Researcher: The target is a YbjN domain-containing protein from Chlorobium. Its site mixes greasy and charged side chains across helices, a loop and a strand. How does a nanobody satisfy both kinds?
Target sequence: MRLAQLLEAFIEDIGWKDQLEIIEDEGISRLAVRLSVGNRSYRLMLEGYEMQHWLVLCLYAPFTVRASKFVDACMLFNFINSSYSYSGNISVADDGIICYKQIVDLDDTGAEIALIYNMLHAAVNMYERNADEIEDVAVNEARYEDVRKDIERKTDQSGLTENEG
Starting nanobody: QVQLQESGGGLVQAGGSLRLSCAASGYTGGIAKIGWYRQAPGKEREFVAAILLGRITVYADSVKGRFTISRDNAKNTVYLQMNSLKPEDTAVYYCAALQLGREISRYWGQGTQVTVSS

Predicted starting complex, target first:
């Protein structure tokens, strides 16, 4: 199982080997661990789908979207996704679970653990930049419109080119 | 070539604290992981804590809440703050780094002894 071997190579030095699940009948390999970024703990899931040749990364936020906040959260996630700043996308499920997801189709190409680190880098960057605003909209009383202005202000102060362009 | 030098080990009473340091030199970037492993006599080396990509922290379950890993970029130094130490934390602690490039390179320090007395 090619993707199982890739995941094993990624975790070999960290001692996460006991957390790697291989579902041979389905051709799926799954790693689920917690990562700390700043003051928040995120749940990482990496999955290898051998039949589809997919490597899937999910990084779950440590909070959910309250029922009354779904519209604001969806608008914020669409704004973040449309900026082209990240290689994956953030979304919310019907139960309020927030996930940043990236799927890479590896078809005929080889993959090395550097790909996993690059995917993780993008996911962590998204949350590092936006987690305060995401939490304010999802859990607290902030409206999307006000939070959008804060994100735009950060981008302008950093000297980045227009994300909305 | 990356070189790693540990310091800060020693003898401490149970419930006490120590801070380990790992000074890194000779690298030009591309460090995907730097962190701490430990090996007690007669046991396999086990993961303790690491910083991935310069800012993602991961911890073994056995030390979570008691140990804190951090980095001082100005000094190229990684620290392991160990609080609420227990006799089972007694081990040689190794600093280790993973550098990504055309080939994957792994580096280990020489280790520093931590002994926690009852």
């Amino acid at each position: 199982m090619r993707l199982a071997q890739l995941l094993e190579a990624f975790i070999e030095d960290i001692g996460w080997k006991d957390q790697l699940e291989i579902i041979e009948d389905e051709g799926i390999s799954r790693l689920a661990v917690r990562l700390s970024v700043g003051n928040r703990s995120y749940r990482l899931m990496l999955e290898g789908y051998e039949m589809q040749h997919w490597l899937v990364l999910c990084l779950y936020a440590p909070f959910t979207v309250r029922a009354s906040k779904f519209v604001d959260a969806c608008m914020l996630f669409n704004f973040i996704n449309s900026s082209y700043s990240y290689s994956g996308n953030i979304s919310v499920a019907d139960d309020g679970i927030i996930c940043y997801k990236q799927i890479v189709d590896l078809d005929d190409t080889g993959a090395e653990i550097a790909l996993i680190y690059n995917m993780l880098h993008a996911a962590v960057n998204m949350y590092e930049r936006n987690a305060d605003e995401i939490e304010d909209v999802a859990v607290n009383e902030a409206r999307y419109e006000d939070v959008r202005k804060d994100i735009e202000r950060k981008t302008d102060q950093s000297g980045l080119t227009e994300n909305e362009g | 070539q990356v070189q790693l030098q540990e310091s800060g080990g020693g003898l401490v009473q149970a419930g006490g604290s120590l801070r380990l340091s790992c000074a890194a030199s000779g690298y030009t970037g591309g460090i995907a992981k730097i962190g701490w492993y430990r090996q007690a006599p007669g046991k396999e080396r086990e993961f303790v804590a690491a910083i991935l990509l310069g800012r993602i922290t991961v911890y073994a379950d056995s030390v979570k809440g008691r140990f804190t890993i951090s980095r001082d970029n100005a000094k190229n130094t990684v620290y392991l703050q160990m609080n609420s130490l227990k006799p089972e934390d007694t081990a040689v602690y190794y600093c280790a780094a993973l550098q990504l490039g055309r080939e994957i390179s792994r580096y280990w320090g020489q280790g520093t002894q931590v002994t926690v007395s009852s």

Modeller: We can compare swaps against the parent sequence, meaning the best design so far. Every structure, gain, loss and tie here is computed, not measured. Numbering runs sequentially along each chain, without an antibody scheme.

Researcher: Is K33V, in CDR1, a swap I'd regret ordering?

Modeller: No, predicted binding improves greatly, and it becomes the parent sequence. Binder Lys33 forms a salt bridge with target Asp13 and touches Ile14; valine instead meets the target's helical Tyr117, while binder Leu52 gains Ile14. Despite some lost CDR2 contacts, this partly greasy spot seems to prefer an uncharged occupant.

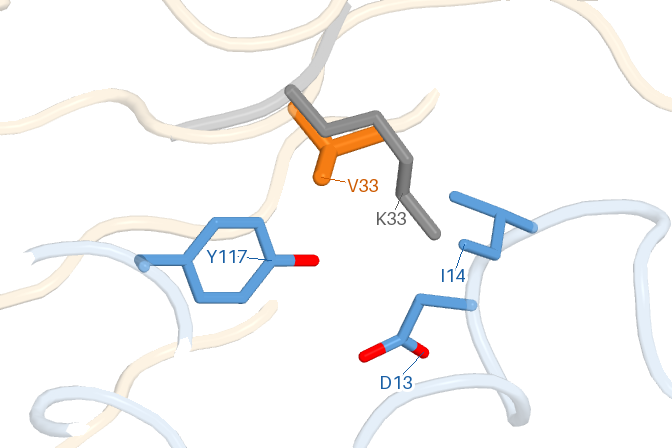
K33V near target Asp13, Ile14 and Tyr117, with the old side chain gray, the new one orange and target residues blue. Dashes in these pictures mark polar contacts in a single prediction; the text follows the consensus of the predictions, so the two can differ.

Researcher: Does the L53N candidate retain less affinity than the parent sequence?

Modeller: Yes, far less is predicted. CDR2's Leu53 lies against target Tyr117, Leu120 and His121. With asparagine, the complex cannot be placed reliably; a polar amide probably suits that patch poorly.

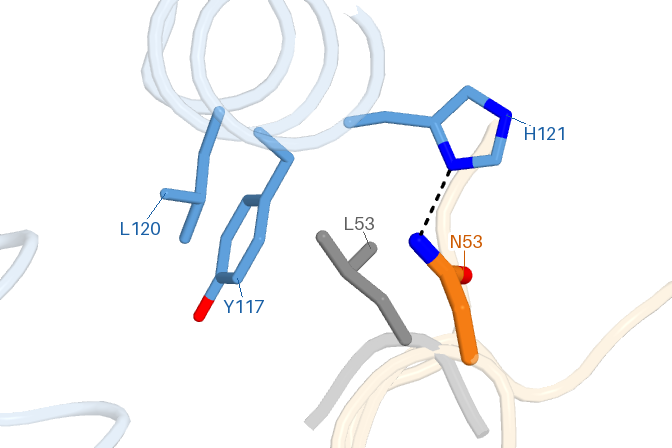
L53N beside target Tyr117, Leu120 and His121.

Researcher: Does L100F, in CDR3, strengthen or weaken the complex?

Modeller: It weakens it in the model. Phenylalanine keeps leucine's contacts with target Ala114 and Tyr117 and adds Ile113, but binder Ala32 and Leu98 lose Tyr117. The ring may displace its neighbours.

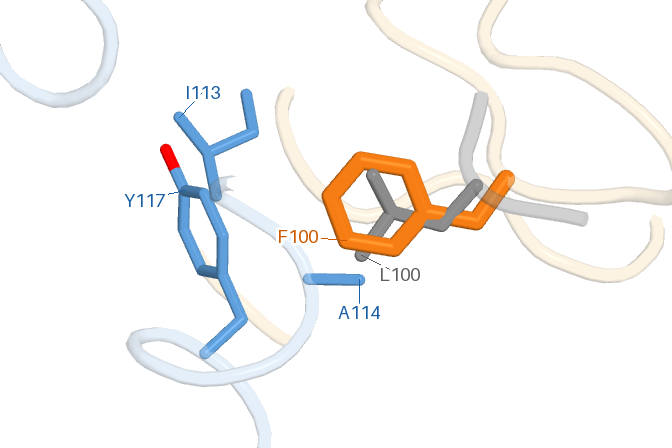
L100F beside target Ile113, Ala114 and Tyr117.

Researcher: Would L100D bind better or worse than the parent sequence?

Modeller: Far worse, by prediction. Aspartate loses target Tyr117 and only grazes Ala114. A new salt bridge from binder Arg102 to target Glu112 apparently cannot repay the lost hydrophobic cover.

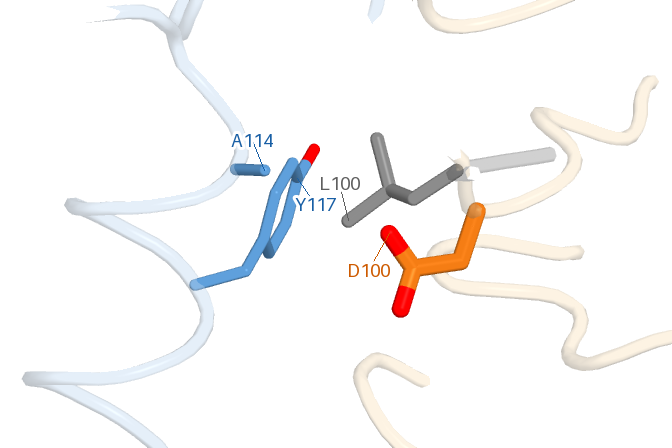
L100D near target Ala114 and Tyr117.

Researcher: Pick the word for A32W's binding: stronger or weaker?

Modeller: Weaker, as computed. CDR1's Ala32 touches target Tyr117, whereas tryptophan finds no lasting partner, and binder Leu98 loses that tyrosine too. Space there looks limited.

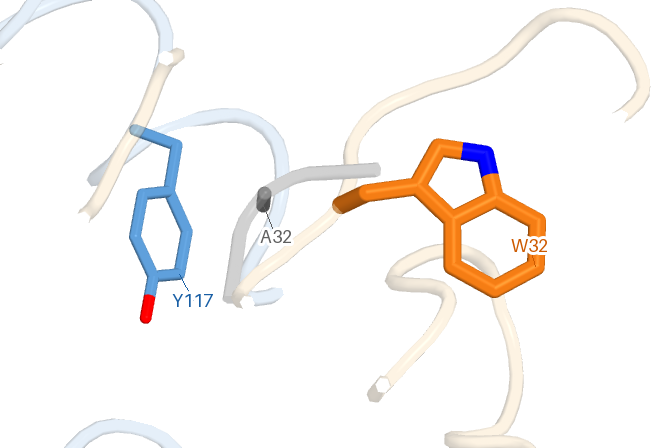
A32W near target Tyr117.

Researcher: Does L98M/L100W reduce affinity?

Modeller: Yes, the predicted drop is large. In CDR3, Met98 keeps target Asp13 but loses Tyr117, while Trp100 holds Tyr117 and trades Ala114 for Asn118. Neither swap can be blamed alone.

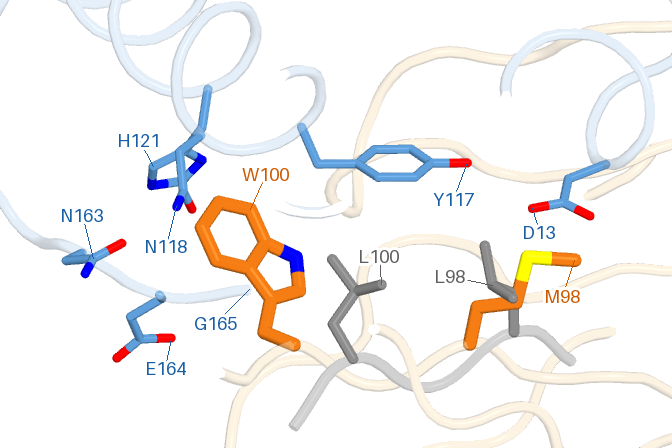
L98M/L100W with target Asp13, Tyr117, Asn118 and His121 among the residues drawn.

Researcher: Would I regret ordering L98F?

Modeller: Probably; predicted binding worsens. Binder Leu98 spans target Asp13 and Tyr117, but phenylalanine keeps only Asp13. A flat ring seems to fit that gap less well.

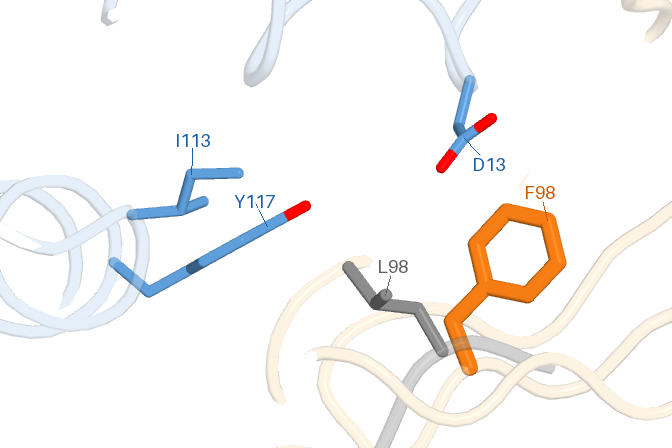
L98F near target Asp13, Ile113 and Tyr117.

Researcher: Does V33L retain less affinity?

Modeller: No, it is predicted to hold more, and becomes the parent sequence. Leucine gives up valine's contact with target Tyr117 for the loop's Asp13 and Ile14, and framework Tyr37 also settles against Asp13. Leucine plausibly reaches that loop without lysine's charge.

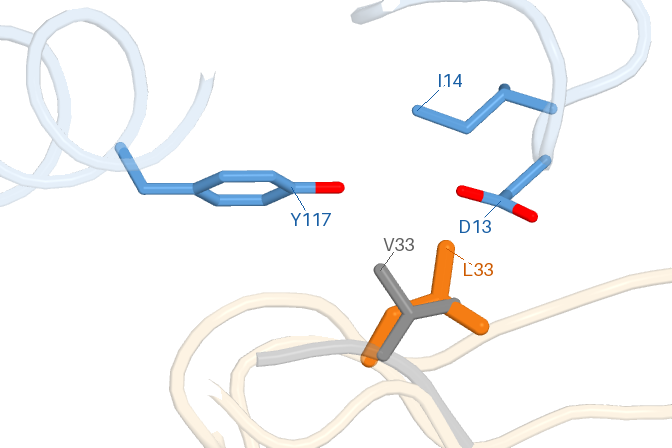
V33L beside target Asp13, Ile14 and Tyr117.

Researcher: Does L33I strengthen or weaken the complex?

Modeller: The prediction is that it weakens it. Isoleucine keeps target Ile14 but exchanges Asp13 for Tyr117. Like valine, it branches next to the backbone, which may steer it toward the helix.

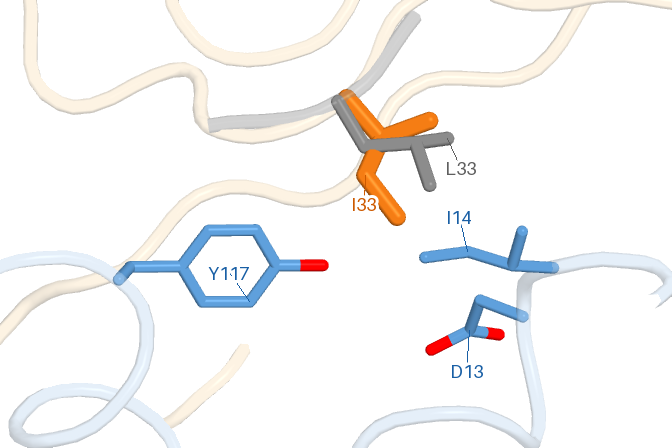
L33I beside target Asp13, Ile14 and Tyr117.

Researcher: Would L98V/I104F bind better or worse?

Modeller: Much worse, in the model. In CDR3, the shorter Val98 hardly reaches target Tyr117, while Phe104 keeps isoleucine's contact with Ile113. CDR2 also loses contacts with target Tyr117, Leu120 and His121, suggesting a shifted pose that either swap could cause.

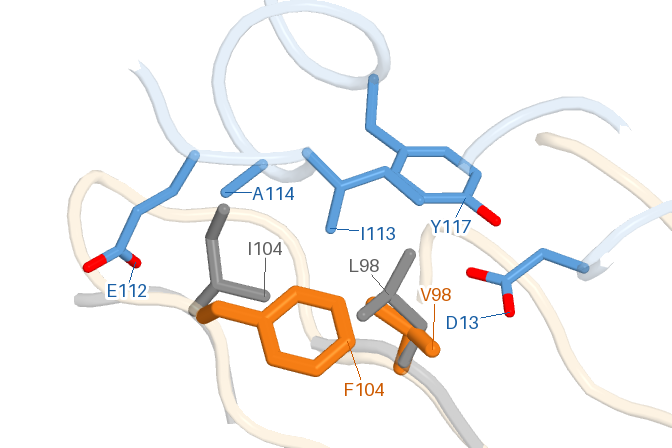
L98V/I104F, with the old binder laid onto the new pose, near target Asp13, Glu112, Ile113, Ala114 and Tyr117.

Researcher: Stronger or weaker for T28I/T57R?

Modeller: Stronger, by prediction, and both swaps enter the parent sequence. CDR1's position 28 has no stable target contact either way. CDR2's Arg57 keeps threonine's backbone hydrogen bond to target Ser36, rests against that strand residue and hydrogen-bonds to Gly38's backbone. Binder Arg106 gains a salt bridge to target Glu12. Arginine's reach is a plausible explanation, but neither swap is isolated.

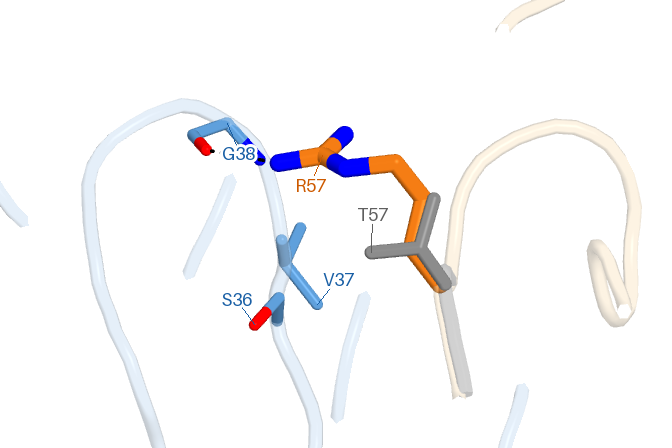
T57R beside target Ser36, Val37 and Gly38.

Researcher: Does R55S/I56T reduce affinity?

Modeller: Yes, sharply in the prediction, with no trustworthy pose left. In CDR2, Arg55 normally hydrogen-bonds to target His121 and Asn125 and forms a salt bridge with Glu128. Binder Ile56 nestles among target Leu35, Val37, Leu120 and Val124. Small polar replacements presumably cannot do these jobs, though their shares are unknown.

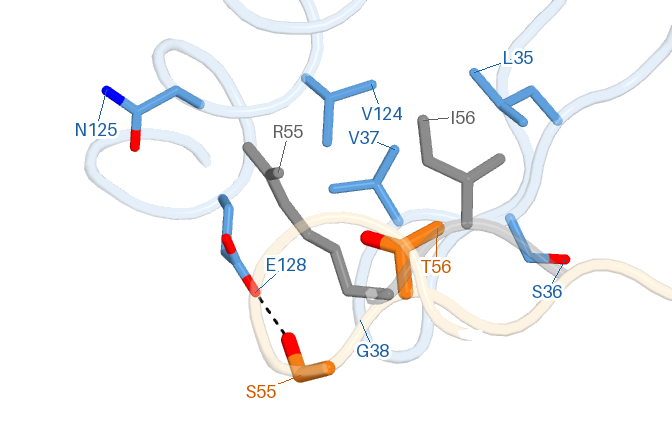
R55S/I56T near target Leu35, Val37, Val124, Asn125 and Glu128.

Researcher: Is R55H/L100K an order I'd regret?

Modeller: Probably; computed binding falls. Binder His55 touches target Val124 and hydrogen-bonds to Glu128, but lacks arginine's salt bridge and other hydrogen bonds. Binder Lys100 keeps target Ala114 and bonds to Asn118, losing Ile113 and Tyr117. Binder Arg57's hydrogen bonds vanish too, and either swap could be responsible.

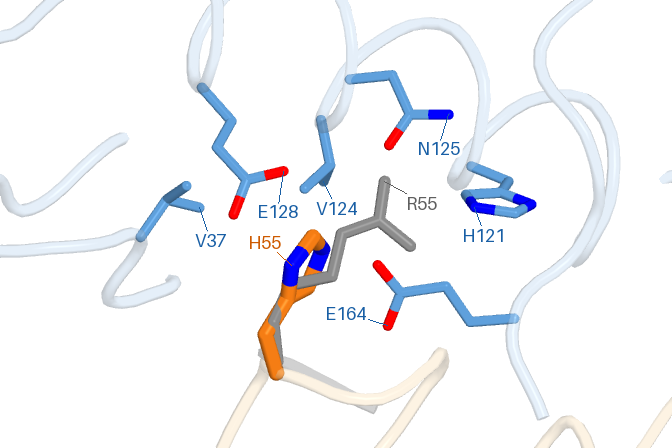
R55H with target His121, Val124, Asn125 and Glu128 among the residues drawn.

Researcher: Does L33F retain less affinity?

Modeller: Yes, less is predicted. Phenylalanine touches target Asp13 and Ile14 just as leucine does, so the contacts don't explain the loss.

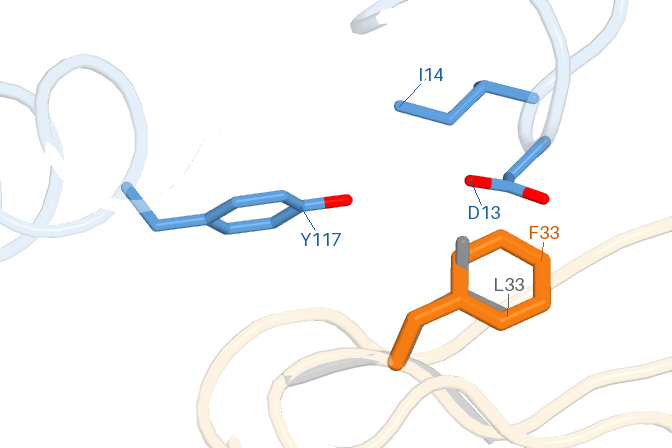
L33F beside target Asp13, Ile14 and Tyr117.

Researcher: Does S105R strengthen or weaken the complex?

Modeller: Neither; predicted binding is about equal, and the parent sequence stays. Neither serine nor arginine at this CDR3 position engages the target steadily.

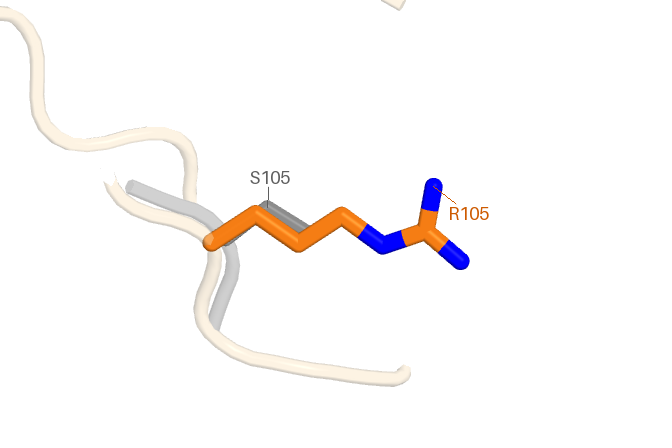
S105R, with no target residue close enough to draw.

Researcher: Would L52V bind better or worse?

Modeller: Worse, as modelled. CDR2's Leu52 bridges target Ile14 and Tyr117, while valine holds only Tyr117, probably being too short. Binder Arg106 also loses its salt bridge to target Glu12.

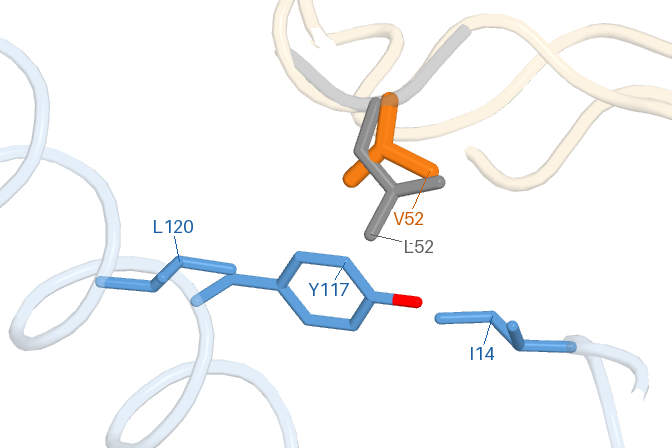
L52V near target Ile14, Tyr117 and Leu120.

Researcher: Which word fits A32R/L33Y, stronger or weaker?

Modeller: Weaker, by prediction. Binder Arg32 still touches target Tyr117, and binder Tyr33 keeps target Asp13 and Ile14, adding a hydrogen bond to Asp13's backbone. The contacts don't account for the decline, though both swaps add bulk where other large residues also fare poorly.

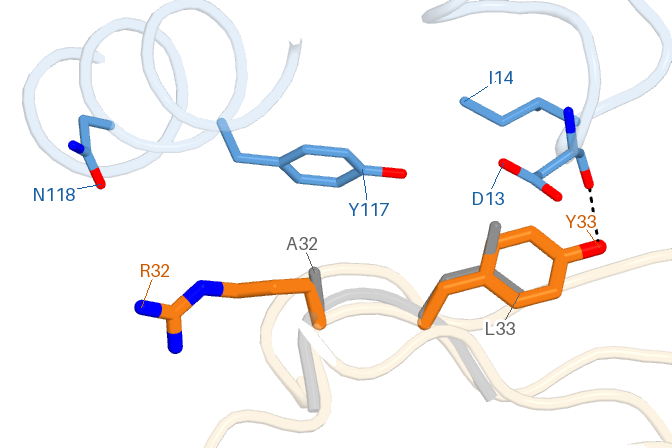
A32R/L33Y near target Asp13, Ile14, Tyr117 and Asn118.

Researcher: Does R55N reduce affinity?

Modeller: Yes, the predicted reduction is large. Asparagine manages a hydrogen bond to target Glu128, but loses the salt bridge and the bonds to His121 and Asn125. Binder Leu100 and Arg106 also shed contacts. This lone swap suggests that arginine's length and charge matter here.

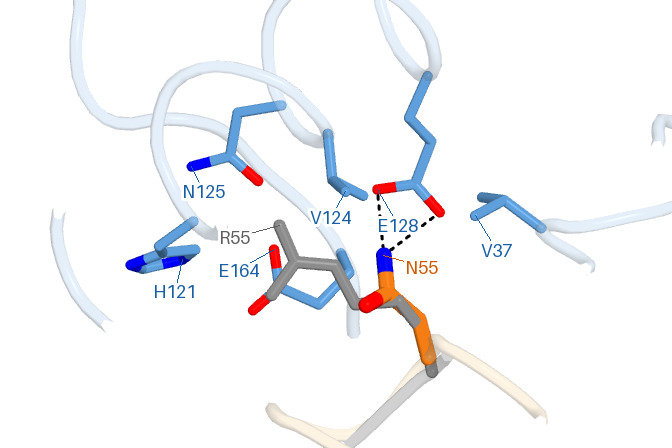
R55N with target His121, Val124, Asn125 and Glu128 among the residues drawn.

Researcher: Which candidate comes out best overall?

Modeller: The one carrying T28I/K33L/T57R. Its interface is modelled with confidence, and its predicted binding is far better than the starting design's.
Final sequence: QVQLQESGGGLVQAGGSLRLSCAASGYIGGIALIGWYRQAPGKEREFVAAILLGRIRVYADSVKGRFTISRDNAKNTVYLQMNSLKPEDTAVYYCAALQLGREISRYWGQGTQVTVSS

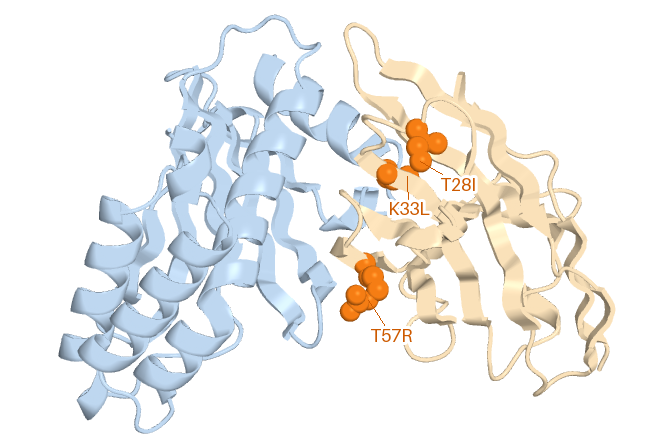
The whole final complex, with the target pale blue, the binder pale orange and side chains that differ from the start as orange spheres.

Researcher: So what does this target want from a binder?

Modeller: The predictions favor a close-fitting aliphatic surface around target Tyr117 and Ile14: leucines at binder positions 33, 52, 53, 98 and 100, with a small alanine at 32. They favor keeping binder Arg55 for target His121, Asn125 and Glu128. Binder Ile56 in its hydrophobic pocket and Arg57 along the strand belong to the best design, though neither is changed alone.

They disfavor aromatic bulk at binder positions 32, 33, 98 and 100, a shorter side chain at 52, asparagine at 53 or 55, and charge at 33 or 100. An extra salt bridge or hydrogen bond is no guarantee of better predicted binding, especially when it costs hydrophobic fit.